A phenylalanine in a surface loop marks the site studied here on a NIPSNAP family protein from Streptomyces. On one side of it lie two arginines, one on a helix and one on a strand, and on the other runs a helix rich in aspartate. The binder is a nanobody. Every structure and change in binding described here is a computed prediction rather than an experimental observation.

Target sequence: MITCVIDYTIDPAKIDAFEEFARRWIDLVNRHGGTHHGYYLPGEGASDKALALFSFPDLASYERYRMLFGQDPEFIAADAVRDDSSCVIRYERTFMRPLLPSDPQDSR

Starting nanobody: EVQLVESGGGLVQTGDSLRLSCAASGSTSLISSMAWFRQAPGKQRELVARVYKGGIERYADFAKVRFTISRDTAKQTVYLQMSSLRPEDTAVYYCAVFVFDDRYWGQGTQVTVSS

Folding the sequences together gives this model.
């Protein structure tokens, strides 16, 4: 399993557009072979930071998903929400190996 | 890695036209879309226009009538034709390319529109 971690710097004045982009992207990941763990929006502290985490079973699943960027109409529409509003100033993507705390099947 | 070189900016008068050009080099075969953004003094960078590999074009509302994006896929070059320029169009114009979910920026070219 591989987890994609995206660090966003966002425009706080455009938070509604960022949330719409995020809702669309959660759905896209979940429908295209991934598991989205959510977007984490500004709370206390920095008003311009957000985080997204989603996982794929392997690199092959991730590669099939990313081939839809710029081609699939729903991916293009979600990109447009982000870009038309300019709600994202910068982002960085890191691939990480997850170490998750809970598996209900591990009754220890 | 993708490198971008913008050109075509300058000082013009209200009502003039300019054509911006951006050439992409490096690993360009996977470019999914190319775009122009702009950043005015004291403002955040904003989309002007974007063209996707499949030919779909998108424009910001302010650009729909006055600006035209186009690409030469063989040269991996994107153009922005700007007409009827106004002082509010004064900004640094940035080329961007998207390789799937990755975005690469050029250094920018200044456009200044005097009244």
């Amino acid at each position: 399993m591989i987890t994609c971690v995206i660090d966003y710097t966002i425009d706080p004045a455009k938070i509604d557009a960022f949330e719409e982009f995020a809702r669309r992207w959660i759905d896209l990941v979940n429908r295209h072979g991934g598991t989205h763990h959510g977007y984490y929006l500004p709370g206390e502290g920095a008003s311009d930071k957000a985080l997204a985490l989603f996982s794929f079973p392997d690199l092959a699943s991730y590669e099939r998903y990313r081939m839809l960027f710029g081609q699939d109409p729903e991916f293009i529409a979600a990109d447009a929400v982000r870009d038309d509003s300019s709600c994202v100033i910068r982002y960085e993507r890191t691939f990480m190996r997850p170490l998750l705390p809970s598996d209900p099947q591990d009754s220890r | 890695e993708v490198q971008l070189v913008e050109s075509g900016g300058g000082l013009v008068q209200t009502g003039d036209s300019l054509r911006l050009s951006c050439a992409a080099s490096g690993s360009t075969s996977l470019i999914s879309s190319m775009a122009w953004f702009r950043q005015a003094p004291g403002k955040q960078r904003e989309l002007v226009a974007r063209v996707y590999k499949g030919g779909i074009e998108r424009y910001a509302d302010f650009a729909k009538v006055r600006f035209t994006i186009s690409r030469d896929t063989a040269k991996q070059t994107v153009y922005l034709q700007m007409s009827s320029l106004r002082p509010e169009d004064t900004a640094v114009y940035y080329c961007a390319v998207f390789v799937f979910d990755d975005r690469y920026w050029g250094q920018g070219t200044q456009v200044t529109v005097s009244s």

Numbering is sequential along each chain and follows no antibody scheme. At the start, the binder's CDR3 loop lays Phe100 against target Arg66, Met67 and Phe69, while Asp101 and Asp102 form salt bridges with target Arg66 and Arg93. In CDR2, Tyr52 rests on target Gly70 and Ile76, and Arg50 and Arg58 pair with the helix aspartates. Framework residues Gln44 and Leu47 touch target Ile89 and Asp83, respectively. This design is the current lead until a variant surpasses it.

The first variant has leucine in place of Tyr52, aspartate in place of Phe98 and tyrosine in place of Arg103. We would expect binding to be much weaker than the current lead's. No reliable complex emerges. Phe98 has no steady target contact and Arg103 only grazes target Ile89 and Tyr91, so losing the ring that covers target Gly70 and Ile76 is a plausible cause.

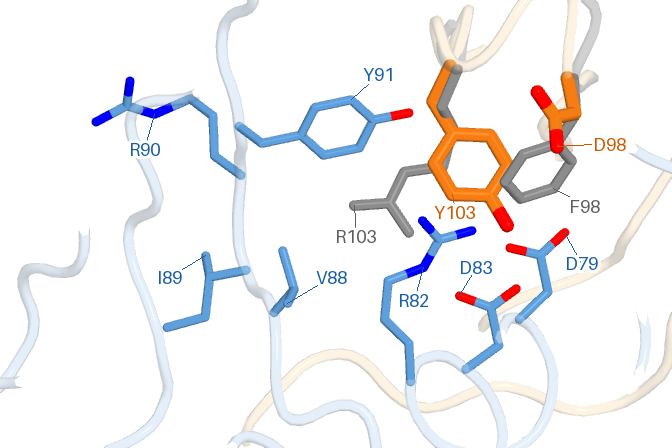
Tyr103 and Asp98 overlaid on the earlier pose near target Ile89 and Tyr91, with old side chains gray, new ones orange and target residues blue. Throughout, dashed lines are the polar contacts of just the one model drawn; the text follows the consensus of the predictions, so the two can differ.

Next come valine in place of Ile56, valine in place of Phe100 and glutamate in place of Asp102. This variant is probably a weaker binder than the current lead. Its placement is uncertain, but valine offers less surface to target Met67 and Phe69, and glutamate, though still acidic, may be too long for the arginine pair.

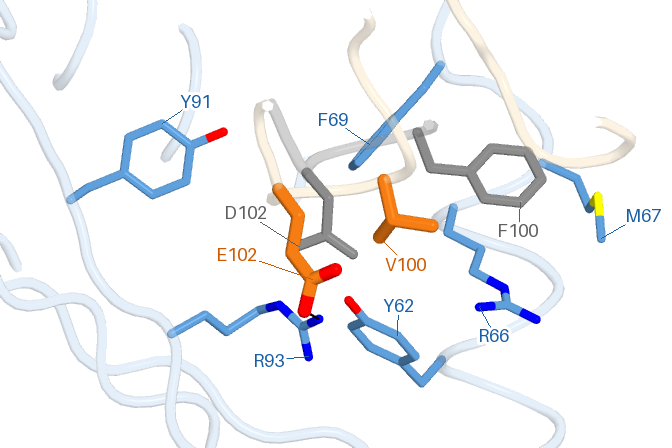
Val100 and Glu102 beside target Arg66, Met67, Phe69 and Arg93.

With arginine in place of Tyr52, glutamine in place of Phe98, glycine in place of Phe100 and asparagine in place of Asp101, the binder should come out far behind the current lead. The model cannot place it with confidence. Both rings that pack on the target disappear, and asparagine lacks the charge that Asp101 presents to target Arg66 and Arg93.

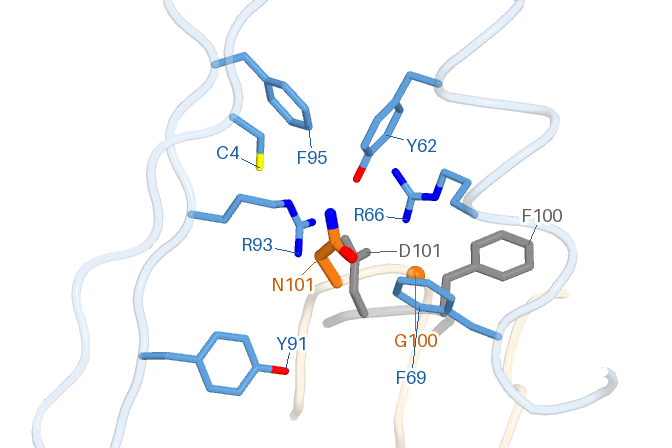
Asn101 and Gly100 overlaid on the earlier pose near target Arg66, Phe69 and Arg93.

Modelling tryptophan in place of Phe98, lysine in place of Asp101 and serine in place of Asp102 suggests much poorer binding. No dependable pose is found. Both acids facing the target's arginines are gone, and lysine's positive charge would likely be repelled there.

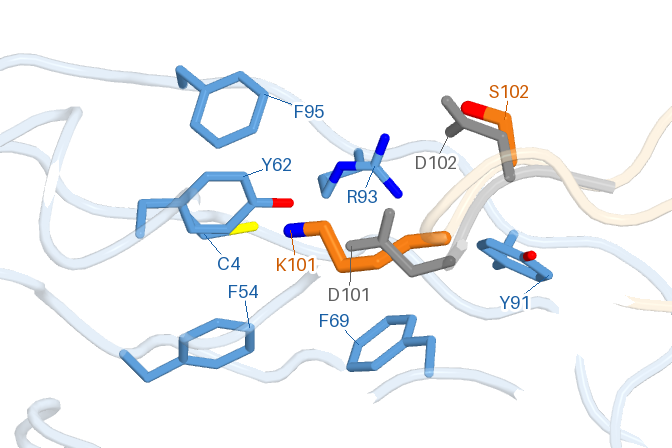
Lys101 and Ser102 overlaid on the earlier pose near target Tyr62 and Arg93.

Aspartate in place of Arg50, glutamine in place of Tyr52, tyrosine in place of Asp101 and valine in place of Arg103 are predicted to render the binder far less potent. Its position is unresolved. Arg50 pairs with target Asp79 and Asp83, so an acid here would face like charges, while the Tyr52 ring and the Asp101 salt bridges are also forfeited.

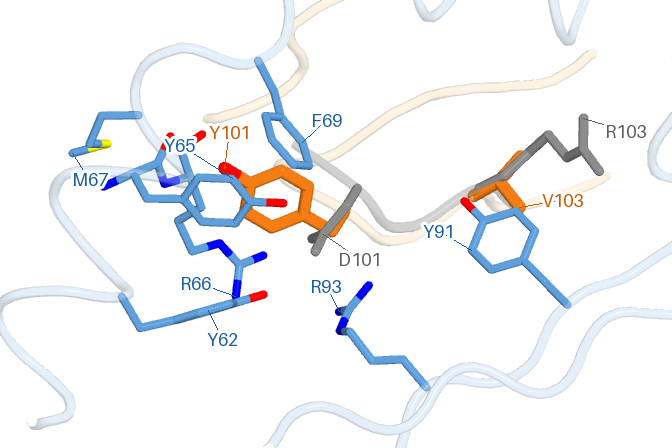
Tyr101 and Val103 overlaid on the earlier pose near target Arg66, Tyr91 and Arg93.

Another variant carries arginine in place of Leu30, asparagine in place of Gly54, isoleucine in place of Glu57 and tyrosine in place of Phe100. In the model it performs far better than the current lead. Two previously idle positions now reach the target. Arg30, in CDR1, forms a salt bridge with target Glu63, despite the nearby positive charge of target Arg66. Asn54 packs on target Gln71 and hydrogen bonds to the backbones of that residue and Gly70. Tyr100 preserves the aromatic packing, and Ile57 stays out of contact. Elsewhere, binder Gln44 gains a bond to the backbone of target Ser86, and Tyr52 slips off target Gly70. The wider footprint may explain the gain, and all four mutations carry forward in what is now the current lead.

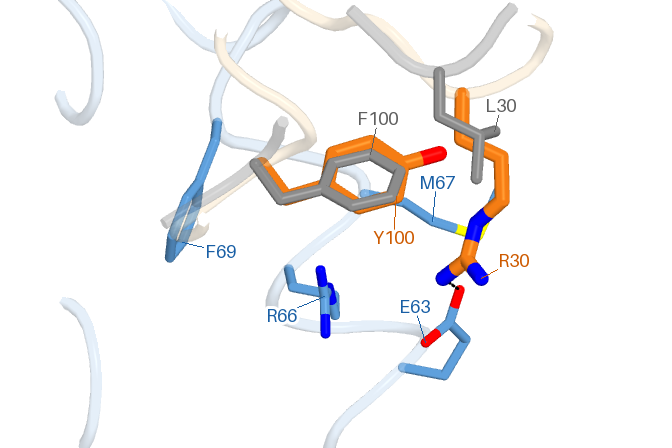
Tyr100 and Arg30 beside target Glu63, Arg66, Met67 and Phe69.

For valine in place of Ser32, arginine in place of Lys53, tyrosine in place of Arg58 and threonine in place of Asp101, we would expect weaker binding than the current lead's. Val32 gains packing on target Phe69, Arg53 bonds to the target backbone, and Tyr58 still rests on target Ala80. Thr101, however, keeps a hydrogen bond to target Arg93 while giving up the salt bridges and the bond to target Tyr62. Binder Arg30, Gln44 and Tyr100 also lose contacts. The additions apparently cannot offset these losses.

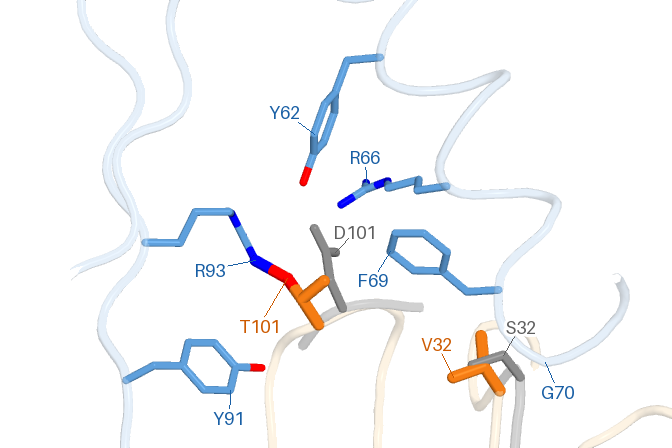
Thr101 and Val32 among target Tyr62, Phe69, Tyr91 and Arg93.

With threonine in place of Ser29, tryptophan in place of Phe98 and glutamate in place of Arg103, the variant is probably a stronger binder than the current lead. Glu103 packs on target Tyr91, which arginine only brushed, and an acid may better suit a loop facing arginines. Trp98 touches the same tyrosine lightly, and Thr29 makes no steady contact. Target Asp79 trades its salt bridge with binder Arg50 for a hydrogen bond with Tyr52, and binder Asp101 gains packing on target Arg66. This variant becomes the current lead.

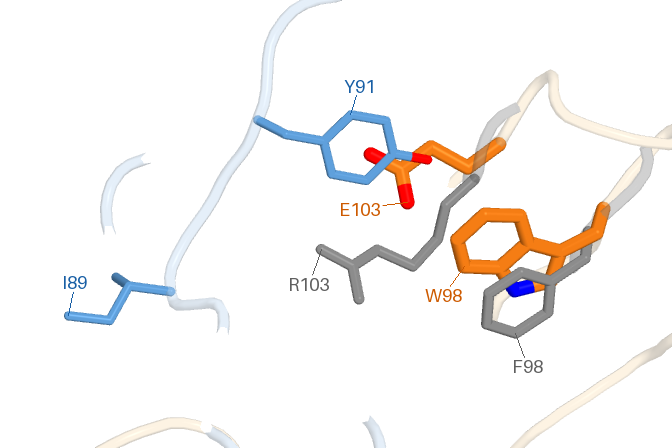
Glu103 and Trp98 beside target Ile89 and Tyr91.

A variant with aspartate in place of Asn54, leucine in place of Asp101, threonine in place of Asp102 and aspartate in place of Glu103 should fall far behind the current lead. It finds no convincing pose. Neither leucine nor threonine can balance target Arg66 and Arg93, and the acids at 54 and 103 do not appear to substitute.

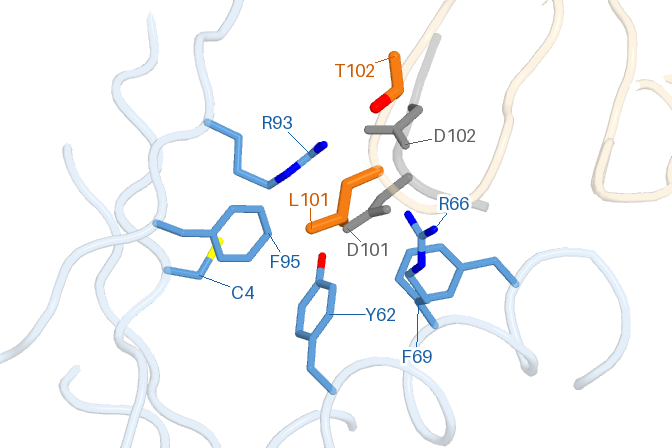
Leu101 and Thr102 overlaid on the earlier pose near target Arg66 and Arg93.

Calculations on tyrosine in place of Arg30, asparagine in place of Ser32 and glycine in place of Arg58 suggest much poorer binding. Asn32 packs on target Phe69 and bonds to its backbone. Tyr30, though, loses the salt bridge to target Glu63, and Gly58 abandons both the packing on target Ala80 and a salt bridge the current lead makes with target Asp84. Losing attachments at opposite edges of the site probably outweighs the local gain.

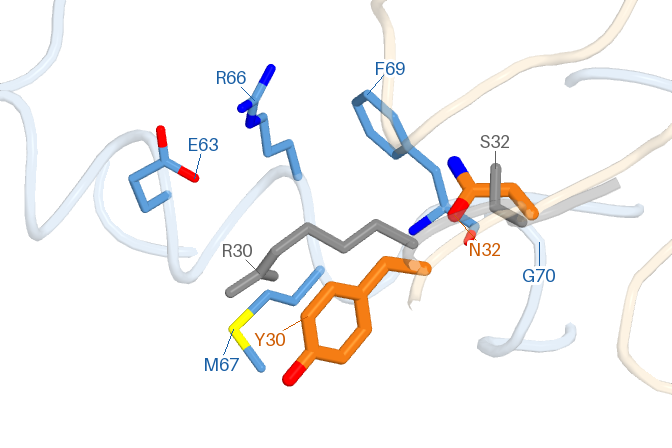
Asn32 and Tyr30 near target Glu63, Met67 and Phe69.

Arginine in place of Ser32, tryptophan in place of Tyr52 and aspartate in place of Glu103 are expected to make the binder much less potent. Some new contacts look attractive: Arg32 pairs with target Asp79 and Asp83, albeit close to target Arg82, and Asp103 hydrogen bonds to target Tyr91. But Trp52 shifts from target Gly70 toward Ala80 and loses the bond to Asp79. Binder Ile56, Tyr100 and Asp101 each lose a contact too, suggesting that the bulkier residues disturb the overall fit.

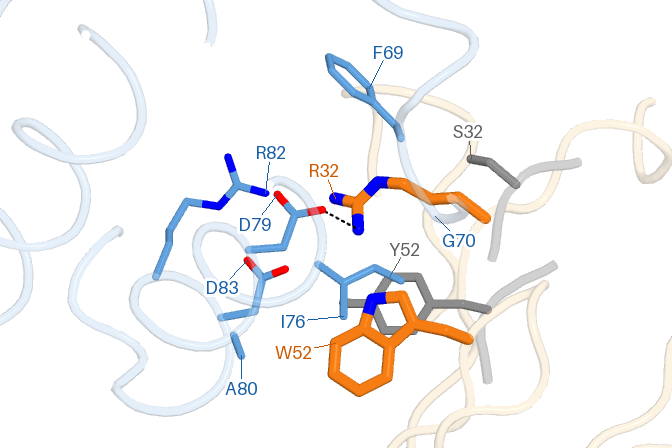
Trp52 and Arg32 among target Ile76, Asp79, Ala80 and Asp83.

The form with asparagine in place of Tyr52, aspartate in place of Tyr100 and glycine in place of Asp101 is predicted to perform far worse than the current lead. No pose is trustworthy. Small polar side chains are unlikely to replace the rings over target Ile76, Met67 and Phe69, and glycine offers the arginines no charge.

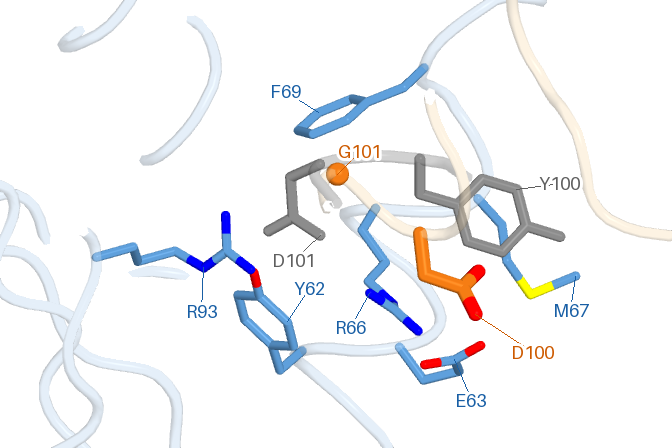
Gly101 and Asp100 overlaid on the earlier pose near target Arg66, Phe69 and Arg93.

For alanine in place of Ser32, aspartate in place of Tyr52, leucine in place of Ile56 and aspartate in place of Tyr100, we would expect much weaker binding. The complex is poorly defined. Asp52 would put a negative charge near target Asp79, and Asp100 would put one against largely nonpolar surface. These changes could mask any effect of the milder two.

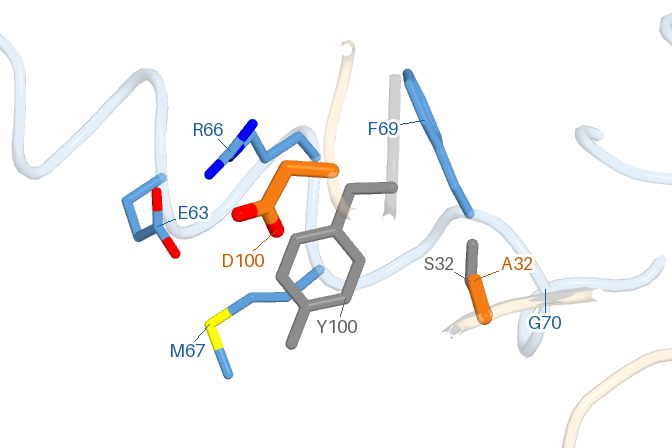
Asp100 and Ala32 overlaid on the earlier pose near target Met67, Phe69 and Gly70.

Given lysine in place of Arg30, arginine in place of Ser32 and threonine in place of Asp102, the binder is probably weaker than the current lead. Lys30 keeps the charge but misses target Glu63, and Arg32 this time packs on target Met67 and Phe69. Thr102 merely grazes target Arg93. Although Asp101 remains, it loses its packing on target Arg66, and one acid seems insufficient for the arginine pair.

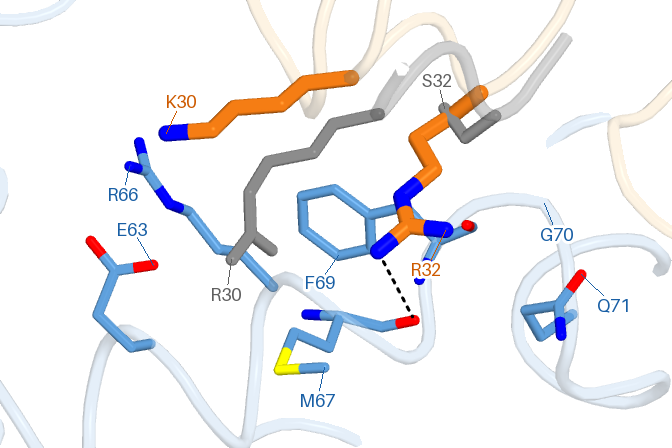
Arg32 and Lys30 near target Glu63, Met67 and Phe69.

Tyrosine in place of Arg50, phenylalanine in place of Tyr52 and glutamine in place of Tyr100 should leave the binder well behind the current lead. The model settles on no clear pose. Phenylalanine keeps the ring but lacks a hydroxyl for target Asp79. The salt bridge from Arg50 to target Asp83 and the ring at 100 go as well, so the hydroxyl's own worth is unknown.

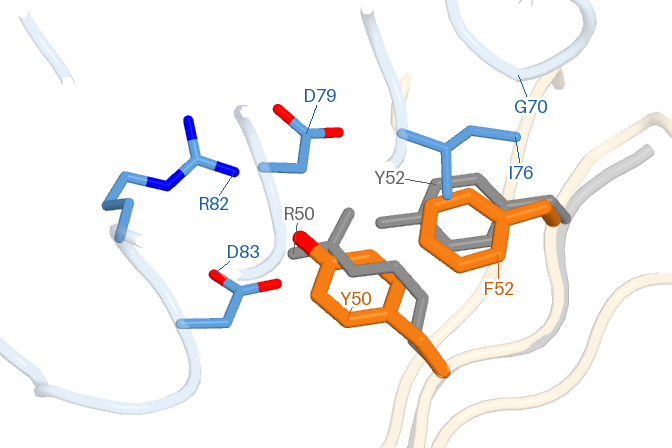
Phe52 and Tyr50 overlaid on the earlier pose near target Ile76, Asp79 and Asp83.

Modelling proline in place of Tyr100, asparagine in place of Asp102 and glutamine in place of Glu103 suggests far poorer binding. No reliable arrangement emerges. Proline removes the aromatic surface and may bend CDR3, while the two amides strip negative charge from the loop facing the target's arginines.

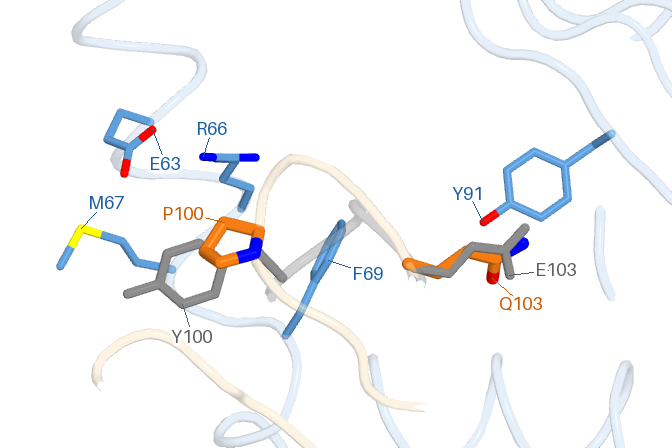
Pro100 and Gln103 overlaid on the earlier pose near target Arg66, Phe69 and Tyr91.

Isoleucine in place of Thr28, alanine in place of Ser32 and alanine in place of Lys53 are predicted to render the binder more potent. Ala32 packs on target Phe69, which serine hardly touched, and Ala53 forms a backbone-to-backbone hydrogen bond with target Gly70. Small side chains may let the binder sit closer to this loop. Ile28 makes no steady contact. Binder Arg30 leaves target Glu63 to pack on Met67 and bond to its backbone, so that salt bridge seems dispensable. All three mutations pass into the current lead.

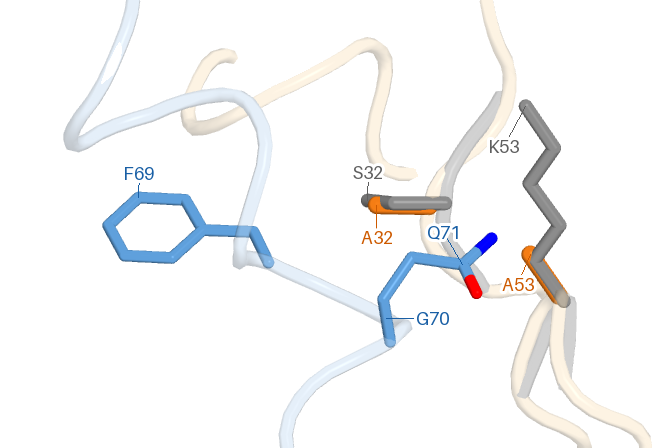
Ala53 and Ala32 beside target Phe69, Gly70 and Gln71.

With histidine in place of Tyr52, serine in place of Ala53 and asparagine in place of Tyr100, the computed performance is far worse than the current lead's. The pose is again uncertain. Serine could in principle keep the backbone bond, so suspicion falls on the smaller, more polar replacements for the tyrosines covering target Ile76 and Met67.

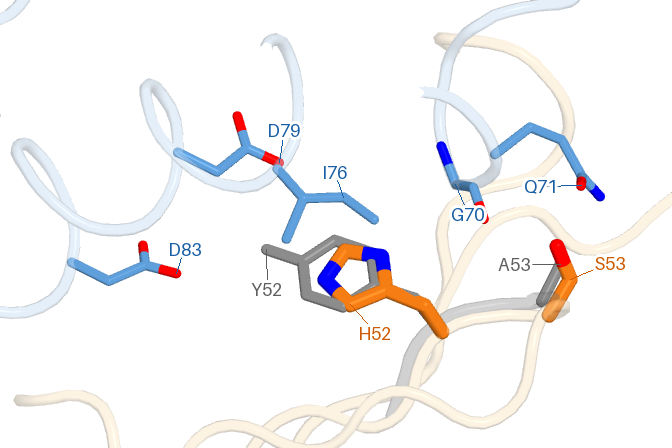
His52 and Ser53 overlaid on the earlier pose near target Gly70, Ile76 and Asp79.

For tyrosine in place of Arg30, glycine in place of Ser33, valine in place of Ile56 and isoleucine in place of Val99, we would expect weaker binding than the current lead's. Tyr30 still packs on target Met67, now bonding to Gln71 and the Phe69 backbone, and Val56 still touches target Ile76. Positions 33 and 99 remain out of contact. The cost may be indirect: binder Tyr52 keeps only packing with target Asp79, and Asp102 loses its salt bridge to target Arg66.

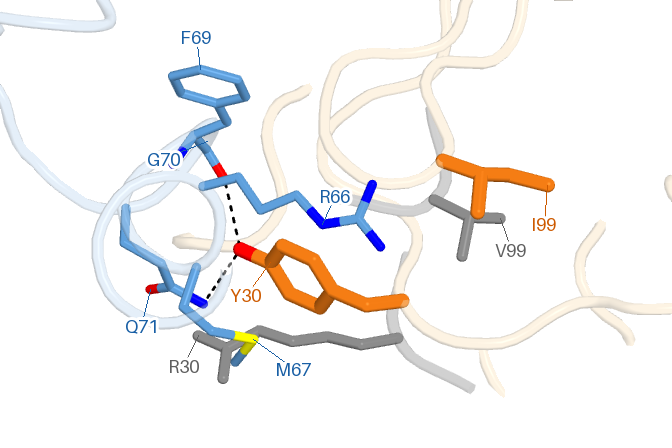
Tyr30 and Ile99 near target Met67, Phe69 and Gln71.

The best design overall, predicted with a confident interface to bind far better than the starting nanobody, carries Ile28, Thr29, Arg30, Ala32, Ala53, Asn54, Ile57, Trp98, Tyr100 and Glu103.

Its sequence: EVQLVESGGGLVQTGDSLRLSCAASGSITRIASMAWFRQAPGKQRELVARVYANGIIRYADFAKVRFTISRDTAKQTVYLQMSSLRPEDTAVYYCAVWVYDDEYWGQGTQVTVSS

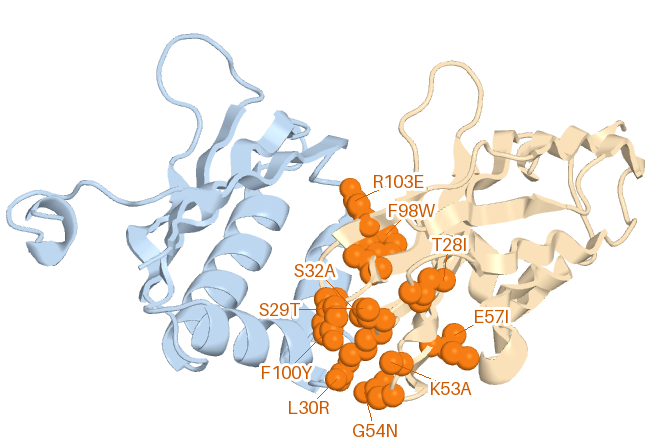
The whole final complex, with the target pale blue, the binder pale orange and side chains that differ from the start as orange spheres.

Because mutations always arrive in groups, the preferences at single positions are inferences. The predictions favor aspartates at binder positions 101 and 102 facing target Arg66 and Arg93, an aromatic ring at 100 against target Arg66 and Met67, and tyrosine at 52 covering target Gly70 and Ile76 while bonding to Asp79. Arginines at 50 and 58 suit target Asp83 and Asp84. Around this core, the modelled gains accompany arginine at 30, alanines at 32 and 53 and asparagine at 54 along target residues 67 to 71, and glutamate at 103 against target Tyr91. They argue against neutralizing or reversing the CDR3 acids, putting small or polar residues at 100, replacing Tyr52 even with another ring, and crowding position 32 with arginine.